Target, an IDEAL domain-containing protein from Pontibacillus (possibly a single domain of it): MESTFLVTKSFKHKVDCFCSSKHHTNTIPFQRGDRIELTEDIKNVEPLGWYVRIVVNESYQVYVHIDDLEQFHDQNLICSEMDLELEYNYYSYKVNASLDHKDQERFMYYVQKLEDVNYVLTKTLAKTSS

Starting binder, a nanobody: QVQLQESGGGLVQAGGSLRLSCAASGSIFRLKAEGWYRQAPGKEREQVAGINKLGIIYYADSVKGRFTISRDNDTVYLQMNSLKPEDTAVYYCAASDRRGRGRGNGMPYWGQGTQVTVSS

Backbone model:
């Protein structure tokens, strides 16, 4: 089961009001390259349905409705780490193929794609704990 | 449309195990969520387990740790271990092809059900 997702396009999400007895802002910004970890803390909140607690950038936690997560994925706002690693490998292959065929236009295109995926995959890893 | 067919029900002694299967056919590539429900005589139908498009799995508290949902291709399974007499019910698989089906109880596609009876 995929537990790590990365934000591929920046967006804002309004959090449902049941989250705590203390109000915090109801809108959470997600920035391109943010890392979302799904936890095993999943609860049903009648009548709203199922929520999962996510951890964002190892810094804060919020409950998100599982349908909202599906919607983020369907809108290409988030992507699993595994799928992004596969994209990285694919674009790396296409870069090499473009060099073999001396196709400068394709080379420049795929280098840019590779850099975009690498940025998303590594943005938060450079900021570890220090 | 989508058609669902359960199998694997039967009679089992308390403490035993059963594995339910739900085969899906038709326009199944559009399915967003799948799950298992059960209904005991005289009780309302309740959700037992579910899995969504992202692979997020959820269980009713009454079966957590004993039941395991899994999915491959066109088949969803429910492995039921450490069965108790109170697990006796008709078990239904259900599926949704629409975004938002994790909010509330409205699954558009249902199987016919399979009886599970757990004797003490």
């Amino acid at each position: 089961m995929e537990s790590t997702f990365l934000v591929t396009k920046s967006f804002k999400h309004k959090v449902d009001c049941f989250c705590s007895s203390k109000h915090h802002t109801n809108t959470i910004p997600f920035q391109r390259g943010d890392r979302i970890e799904l936890t095993e803390d999943i609860k049903n909140v009648e009548p709203l349905g199922w929520y999962v607690r996510i951890v964002v950038n190892e810094s804060y936690q919020v409950y998100v409705h599982i349908d909202d997560l599906e919607q983020f994925h369907d809108q290409n706002l988030i992507c699993s780490e595994m799928d992004l690693e596969l994209e990285y490998n694919y674009y790396s292959y296409k870069v090499n193929a473009s060099l073999d065929h001396k196709d400068q236009e394709r080379f420049m295109y795929y280098v840019q794609k590779l850099e975009d995926v690498n940025y998303v995959l590594t943005k938060t890893l450079a900021k570890t704990s220090s | 449309q989508v058609q669902l067919q359960e199998s694997g029900g039967g009679l089992v002694q308390a403490g035993g195990s059963l594995r339910l299967s739900c085969a899906a056919s038709g326009s199944i590539f559009r399915l967003k969520a799948e799950g298992w429900y059960r209904q005991a005589p005289g009780k309302e139908r309740e959700q037992v387990a579910g899995i969504n498009k992202l692979g997020i799995i959820y269980y009713a508290d009454s079966v957590k740790g004993r039941f395991t949902i899994s999915r491959d291709n066109d088949t969803v399974y429910l492995q039921m271990n450490s069965l108790k007499p109170e697990d006796t019910a008709v078990y239904y698989c259900a599926a949704s092809d629409r975004r938002g089906r994790g909010r509330g109880n409205g699954m558009p596609y249902w199987g016919q059900g399979t009886q599970v009876t757990v004797s003490s």

The site centers on the target's helical stretch from I66 to D74, which presents acidic D67, D68, E70 and D74. Beside it, the target's strands contribute hydrophobic F5, L38, I42 and W50. The nanobody covers these nonpolar groups mainly with CDR2, while CDR1 and CDR3 face the acidic side.

Every structure and binding outcome here is a computed prediction, with no measurement behind it. Numbering runs sequentially along each chain, without an antibody scheme. Residues belong to the binder unless assigned to the target. Each candidate is compared with the template, the best design so far.

## Candidate 1: L54P and G104Q

L54 in CDR2 nestles among target F5, L69, E70 and H73, while G104 in CDR3 grazes target P47 and L48. Mutating both is predicted to be very harmful, and no reliable pose emerges. Proline probably loses leucine's reach and constrains the loop, though the glutamine may also contribute.

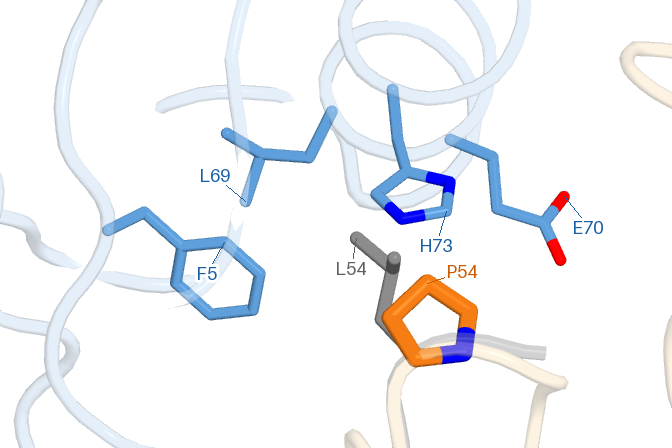
L54P laid onto the template's pose by target F5, L69, E70 and H73, with the old side chain gray, the new one orange and target residues blue. These views use one predicted model apiece and draw its polar contacts as dashes; the description keeps to bonds found in a majority of the models.

## Candidate 2: R99S and R101P

In CDR3, R99 rests against target Q71 and R101 only brushes target D67. This pair is predicted to be harmful. The pose shifts: S99 hydrogen-bonds to target E70, P101 meets target W50 and I66, and Y58 trades target I66 for I42. Framework Q47 loses its hydrogen bond to target W50, and R103 its salt bridge to target D68. The new contacts apparently fail to repay these losses.

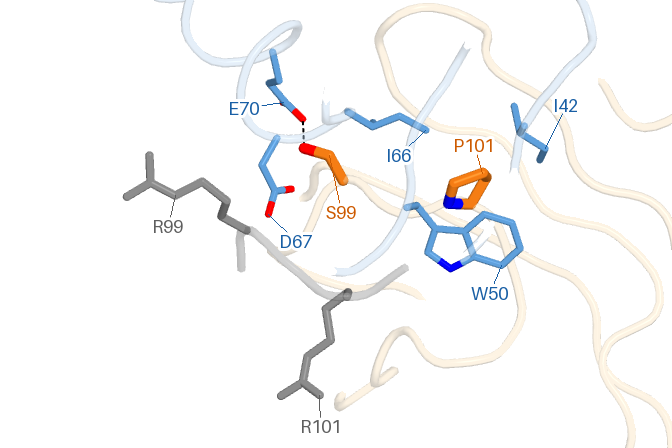
R99S and R101P near target W50, I66 and E70, with the old binder laid onto the new pose.

## Candidate 3: Y58E and R103G

Y58 in CDR2 covers target W50 and I66, and R103 lies against target H65 while pairing with target D68. Their replacement is predicted to be severely harmful, leaving the placement uncertain. Glutamate brings charge to a nonpolar patch, and the pair makes the binder more negative opposite an acidic site; either could be costly.

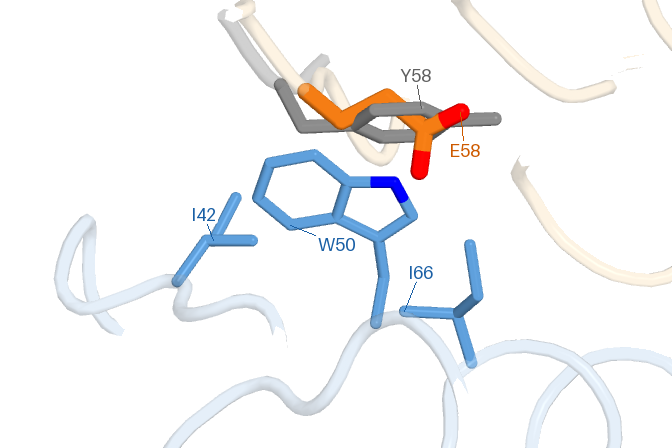
Y58E beside target I42, W50 and I66.

## Candidate 4: K53G and L54F

K53 in CDR2 forms a salt bridge with target D74 and holds target E70 through close contact and a backbone hydrogen bond. Its neighbor L54 sits by target F5, L69, E70 and H73. The combination is predicted to be strongly harmful, with no dependable complex. Glycine cannot supply the salt bridge, and a rigid phenyl ring may fit poorly in leucine's place.

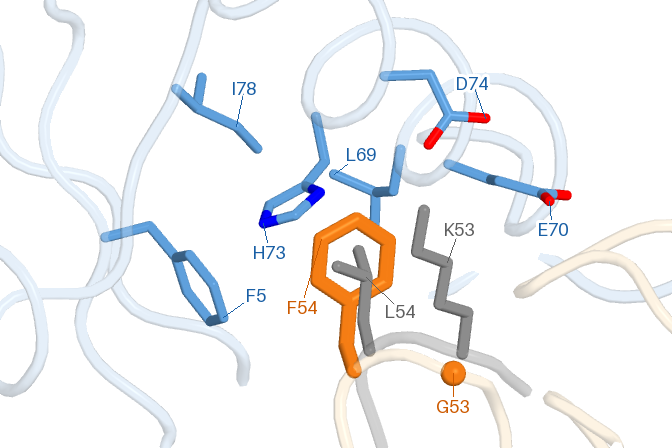
K53G and L54F near target F5, L69, E70, H73 and D74.

## Candidate 5: G55P and I56S

Further along CDR2, G55 skims target M1, and I56 leans on target L38 and I66. Here the mutations are predicted to be very harmful, and the binder finds no convincing position. Serine offers little hydrophobic surface, while proline may forbid a backbone shape that glycine allows.

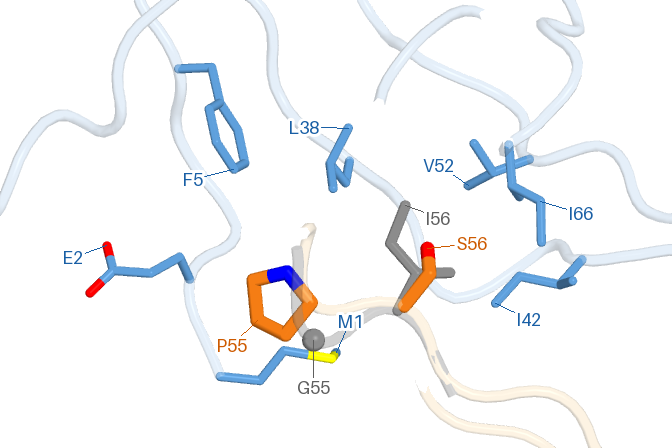
G55P and I56S laid onto the template's pose near target M1, L38 and I66.

## Candidate 6: R99H and G102L

R99 contacts target Q71, and the backbone of G102 hydrogen-bonds to target D67. These substitutions are predicted to be highly harmful, yielding no trustworthy pose. Leucine may crowd a place where the loop runs close to the target, but its effect cannot be separated from the histidine's.

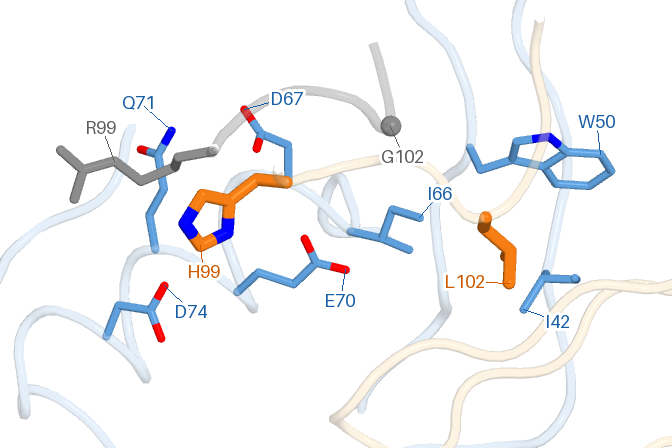
R99H and G102L near target I66, D67, E70 and Q71.

## Candidate 7: N52H and G100Y

N52 in CDR2 lies against target E70, while G100 in CDR3 makes only glancing contact with target D67. Enlarging both is predicted to be harmful. H52 hydrogen-bonds to target E70 and reaches target I66, the Y100 backbone bonds to target D67, and R101 meets target H65. R103 loses its bridge to target D68, but the contacts alone do not clearly explain the decline.

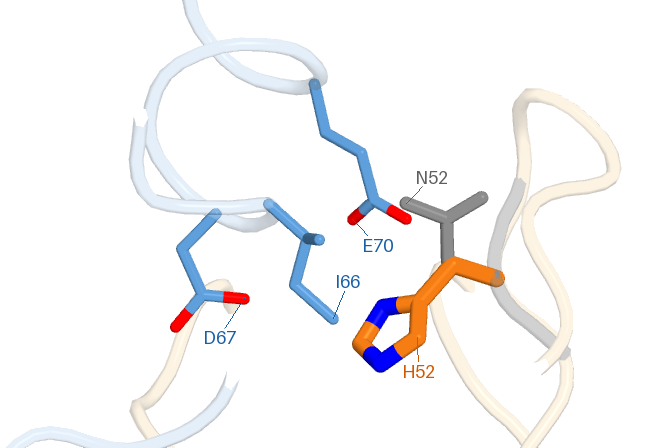
N52H beside target I66, D67 and E70.

## Candidate 8: R99Y and G100T

R99 touches target Q71, and G100 sits at the edge of contact with target D67. This pairing is predicted to be helpful, and it becomes the template.

Y99 lies along target D67, E70 and Q71 and hydrogen-bonds to target D74. T100 bonds to target D67 through both backbone and side chain. The gain comes despite R103 losing its salt bridge to target D68. A broad ring and well-placed hydroxyls plausibly suit this acidic helix, though neither mutation can be credited alone.

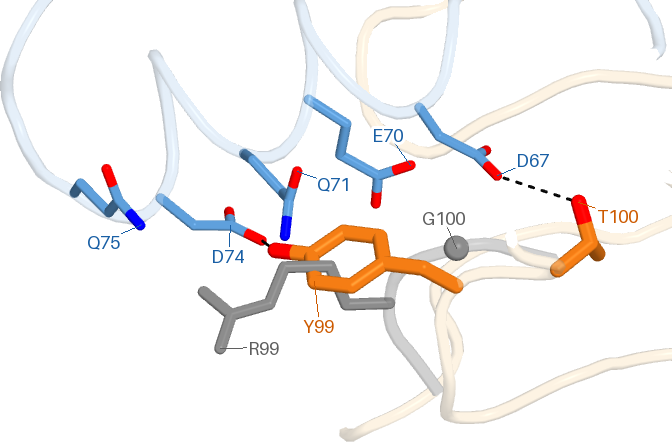
R99Y and G100T against target D67, E70, Q71 and D74.

## Candidate 9: G55D and R101T

G55 lightly touches target M1, and in the new template R101 makes a backbone hydrogen bond to target D67. Changing both is predicted to be severely harmful; the docking becomes unreliable. Aspartate may strain the CDR2 turn, and both mutations make the binder's charge less complementary to the site.

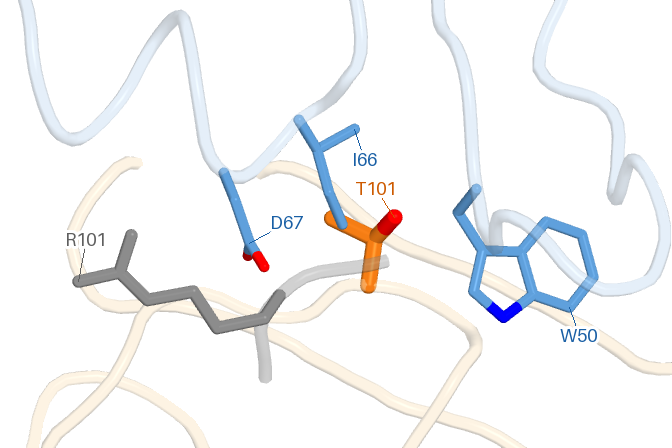
R101T laid onto the template's pose near target W50, I66 and D67.

## Candidate 10: Y58V and R101T

Y58 spans target W50 and I66, while the R101 backbone engages target D67. Shortening these side chains is predicted to be harmful. V58 keeps target W50 but loses I66, and T101 scarcely reaches target D67. Y99 gains contact with target D74, which seemingly does not make up for the looser hold elsewhere.

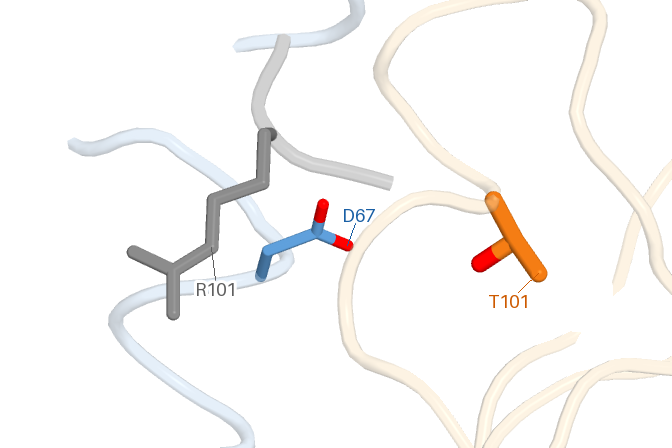
R101T near target D67, with the old binder laid onto the new pose.

## Candidate 11: Y99I and R101H

Y99 covers target D67, E70 and Q71 and bonds to target D74; R101 bonds through its backbone to target D67. The candidate's mutations are predicted to be very harmful, and its orientation is unresolved. Isoleucine lacks tyrosine's flat face and hydroxyl, and histidine is usually uncharged, so both may suit the helix less well.

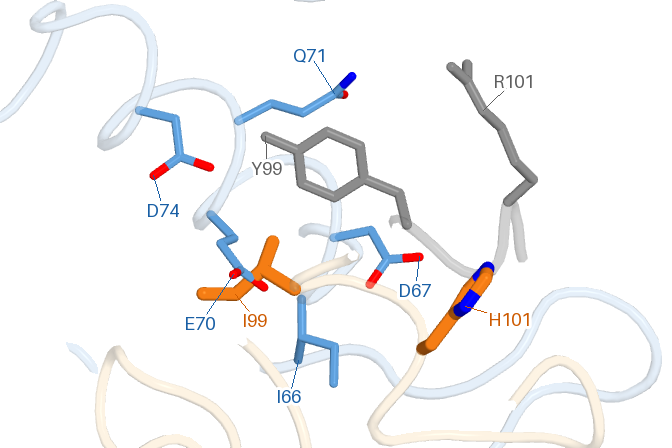
Y99I and R101H laid onto the template's pose near target D67, E70, Q71 and D74.

## Candidate 12: L54Y and Y58N

L54 fits among target F5, L69, E70 and H73, and Y58 rests on target W50 and I66. Together these changes are predicted to be strongly harmful, with no credible binding mode. A ring may again be too bulky at 54, while polar asparagine is probably a poor partner for tryptophan.

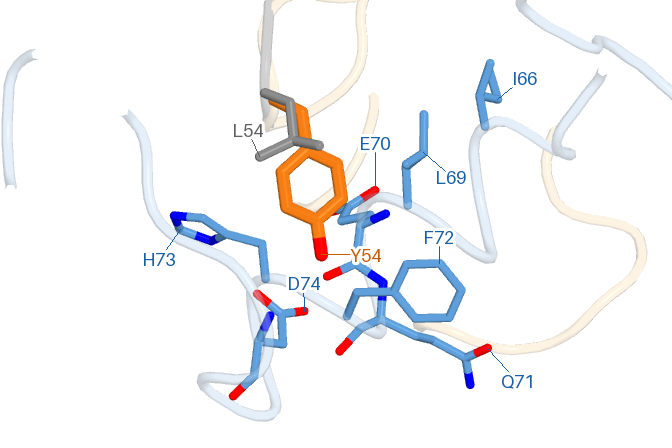
L54Y laid onto the template's pose beside target L69, E70 and H73.

## Candidate 13: Y99T and G102Y

Y99 stretches along the target helix from D67 to D74, while G102 passes lightly over target P47, L48, G49, H65 and D67. This combination is predicted to be highly harmful, and no pose is well supported. Threonine is likely too short to replace the ring, and position 102 may have no room for bulk.

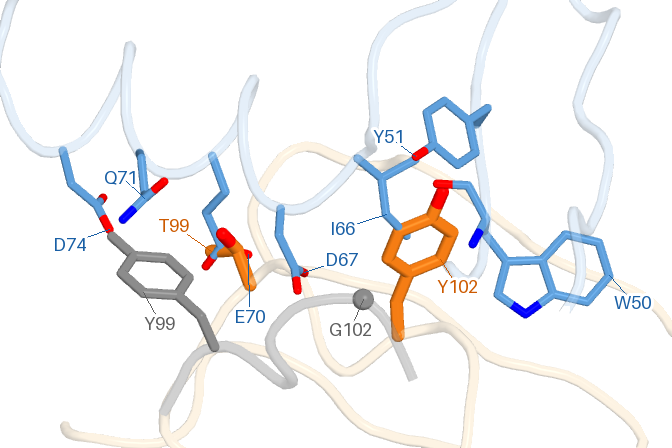
Y99T and G102Y laid onto the template's pose near target W50, D67, E70 and D74.

## Candidate 14: K32Y and R103P

K32 in CDR1 lies against target E70 and forms a salt bridge with target D74. R103 now only skims target P47 and L48. Replacing them is predicted to be very harmful, leaving the arrangement in doubt. Losing the lysine's charge pair is a plausible cause, although proline could also reshape CDR3.

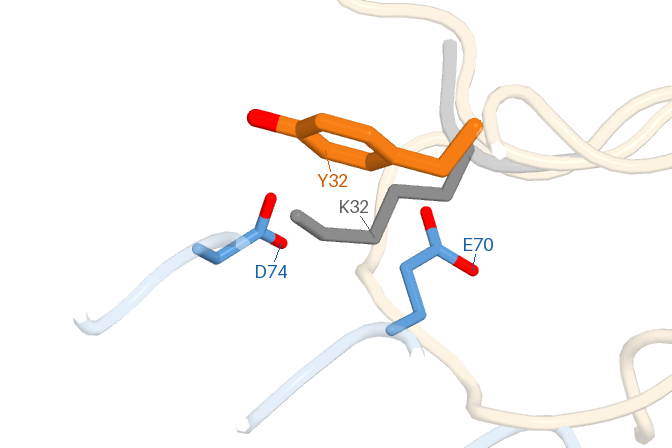
K32Y laid onto the template's pose beside target E70 and D74.

## Candidate 15: I57A and Y59W

These CDR2 positions are peripheral, with I57 grazing target I42 and Y59 grazing target W50. The mutations are predicted to be harmful. Both new side chains remain marginal, and N52 even gains a hydrogen bond to the backbone of target I66. The contacts do not account for this result.

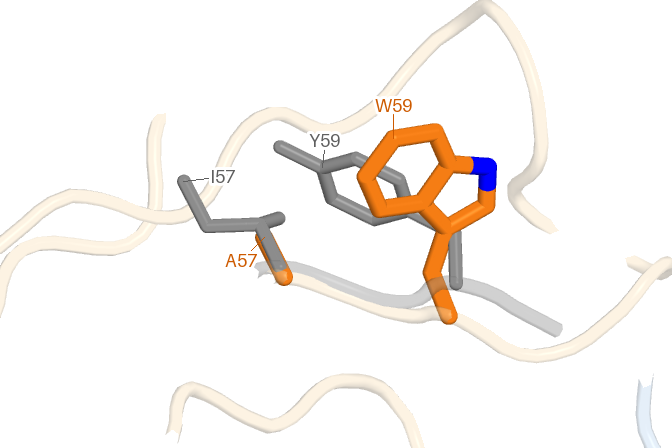
I57A and Y59W, with no target residue close enough to be drawn.

## Candidate 16: K32Y and Y58V

K32 contacts target E70 and pairs with target D74, while Y58 covers target W50 and I66. This candidate's changes are predicted to be harmful. Y32 touches target E70 and D74, but a hydrogen bond replaces the salt bridge, and V58 retains only target W50. T100 and R101 also lose their hydrogen bonds to target D67, suggesting that the disturbance spreads to CDR3.

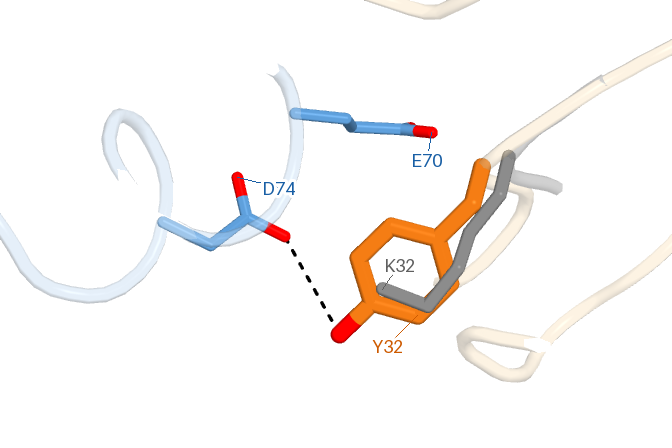
K32Y beside target E70 and D74.

## Candidate 17: Y58V and R103P

Y58 sits against target W50 and I66, and R103 has only faint contact with target P47 and L48. The two mutations are predicted to be helpful, and both join the template.

V58 keeps target W50, while P103 makes no lasting target contact. R101 now forms salt bridges with target D16 and D68 and rests against target H65. Proline may favor a loop shape that presents this arginine. Each mutation earlier appeared in harmful pairs, with K32Y or R101T, so the benefit may depend on keeping K32 and R101.

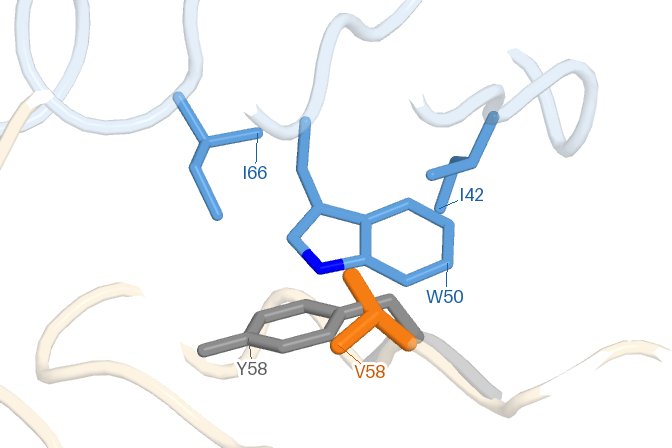
Y58V beside target I42, W50 and I66.

## Candidate 18: I28T and R101T

I28 in CDR1 has no persistent target contact, whereas R101 bridges target D16 and D68 and touches target H65. The pair is predicted to be severely harmful. T28 stays out of the interface. T101 contacts target H65 and D67, with a backbone hydrogen bond to the latter, but both salt bridges vanish. Their loss is the likeliest cause, though an indirect effect of I28T remains possible.

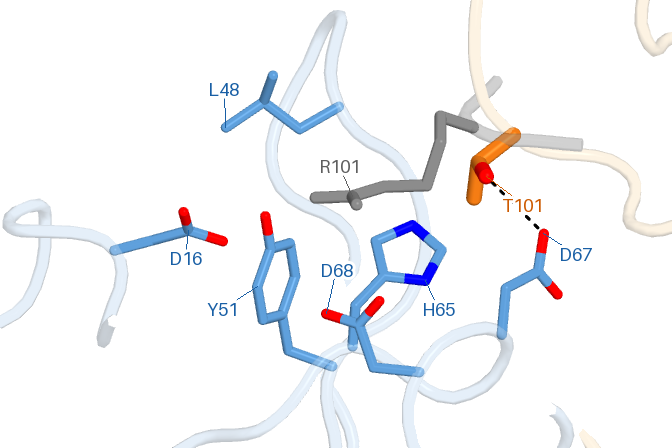
R101T among target D16, H65, D67 and D68.

## The resulting design

Candidate 17 is the best overall, carrying Y58V, R99Y, G100T and R103P. It is predicted to be a large improvement on the start, with moderate confidence in its modelled interface.

Final sequence: QVQLQESGGGLVQAGGSLRLSCAASGSIFRLKAEGWYRQAPGKEREQVAGINKLGIIVYADSVKGRFTISRDNDTVYLQMNSLKPEDTAVYYCAASDRYTRGPGNGMPYWGQGTQVTVSS

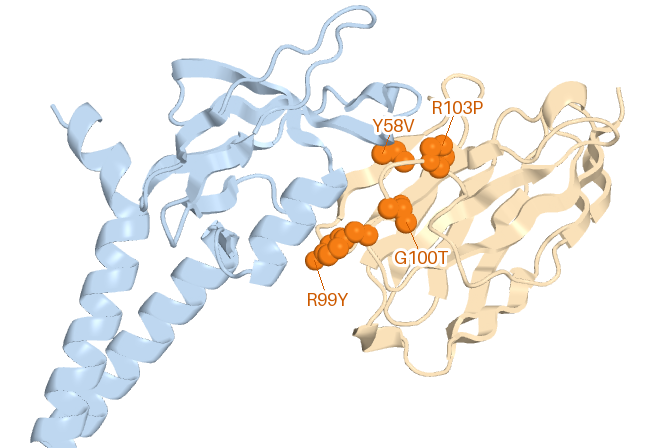
The whole final complex, with the target pale blue, the binder pale orange and side chains that differ from the start as orange spheres.

## What this target favors

The predictions favor positive charges placed at specific acidic groups: K32 and K53 at target D74, and R101 between target D16 and D68. Between them, Y99 offers a flat ring and hydroxyl to the helix, and the T100 backbone bonds to target D67. Charge is not needed everywhere, since the best design gives up the arginines at 99 and 103.

On the nonpolar side, the models favor medium-sized aliphatic residues: L54 against target F5 and L69, and I56 against target L38 and I66. Position 58 needs a hydrophobic face for target W50, and valine can suffice, with framework Q47 adding a hydrogen bond to the same tryptophan.

The predictions argue against rings at 54, polar or acidic residues at 56 and 58, replacing the glycines at 55 and 102, and removing the charges at 32, 53 and 101. Because every mutation came in a pair, these preferences are inferred from combinations and may not hold for each position alone.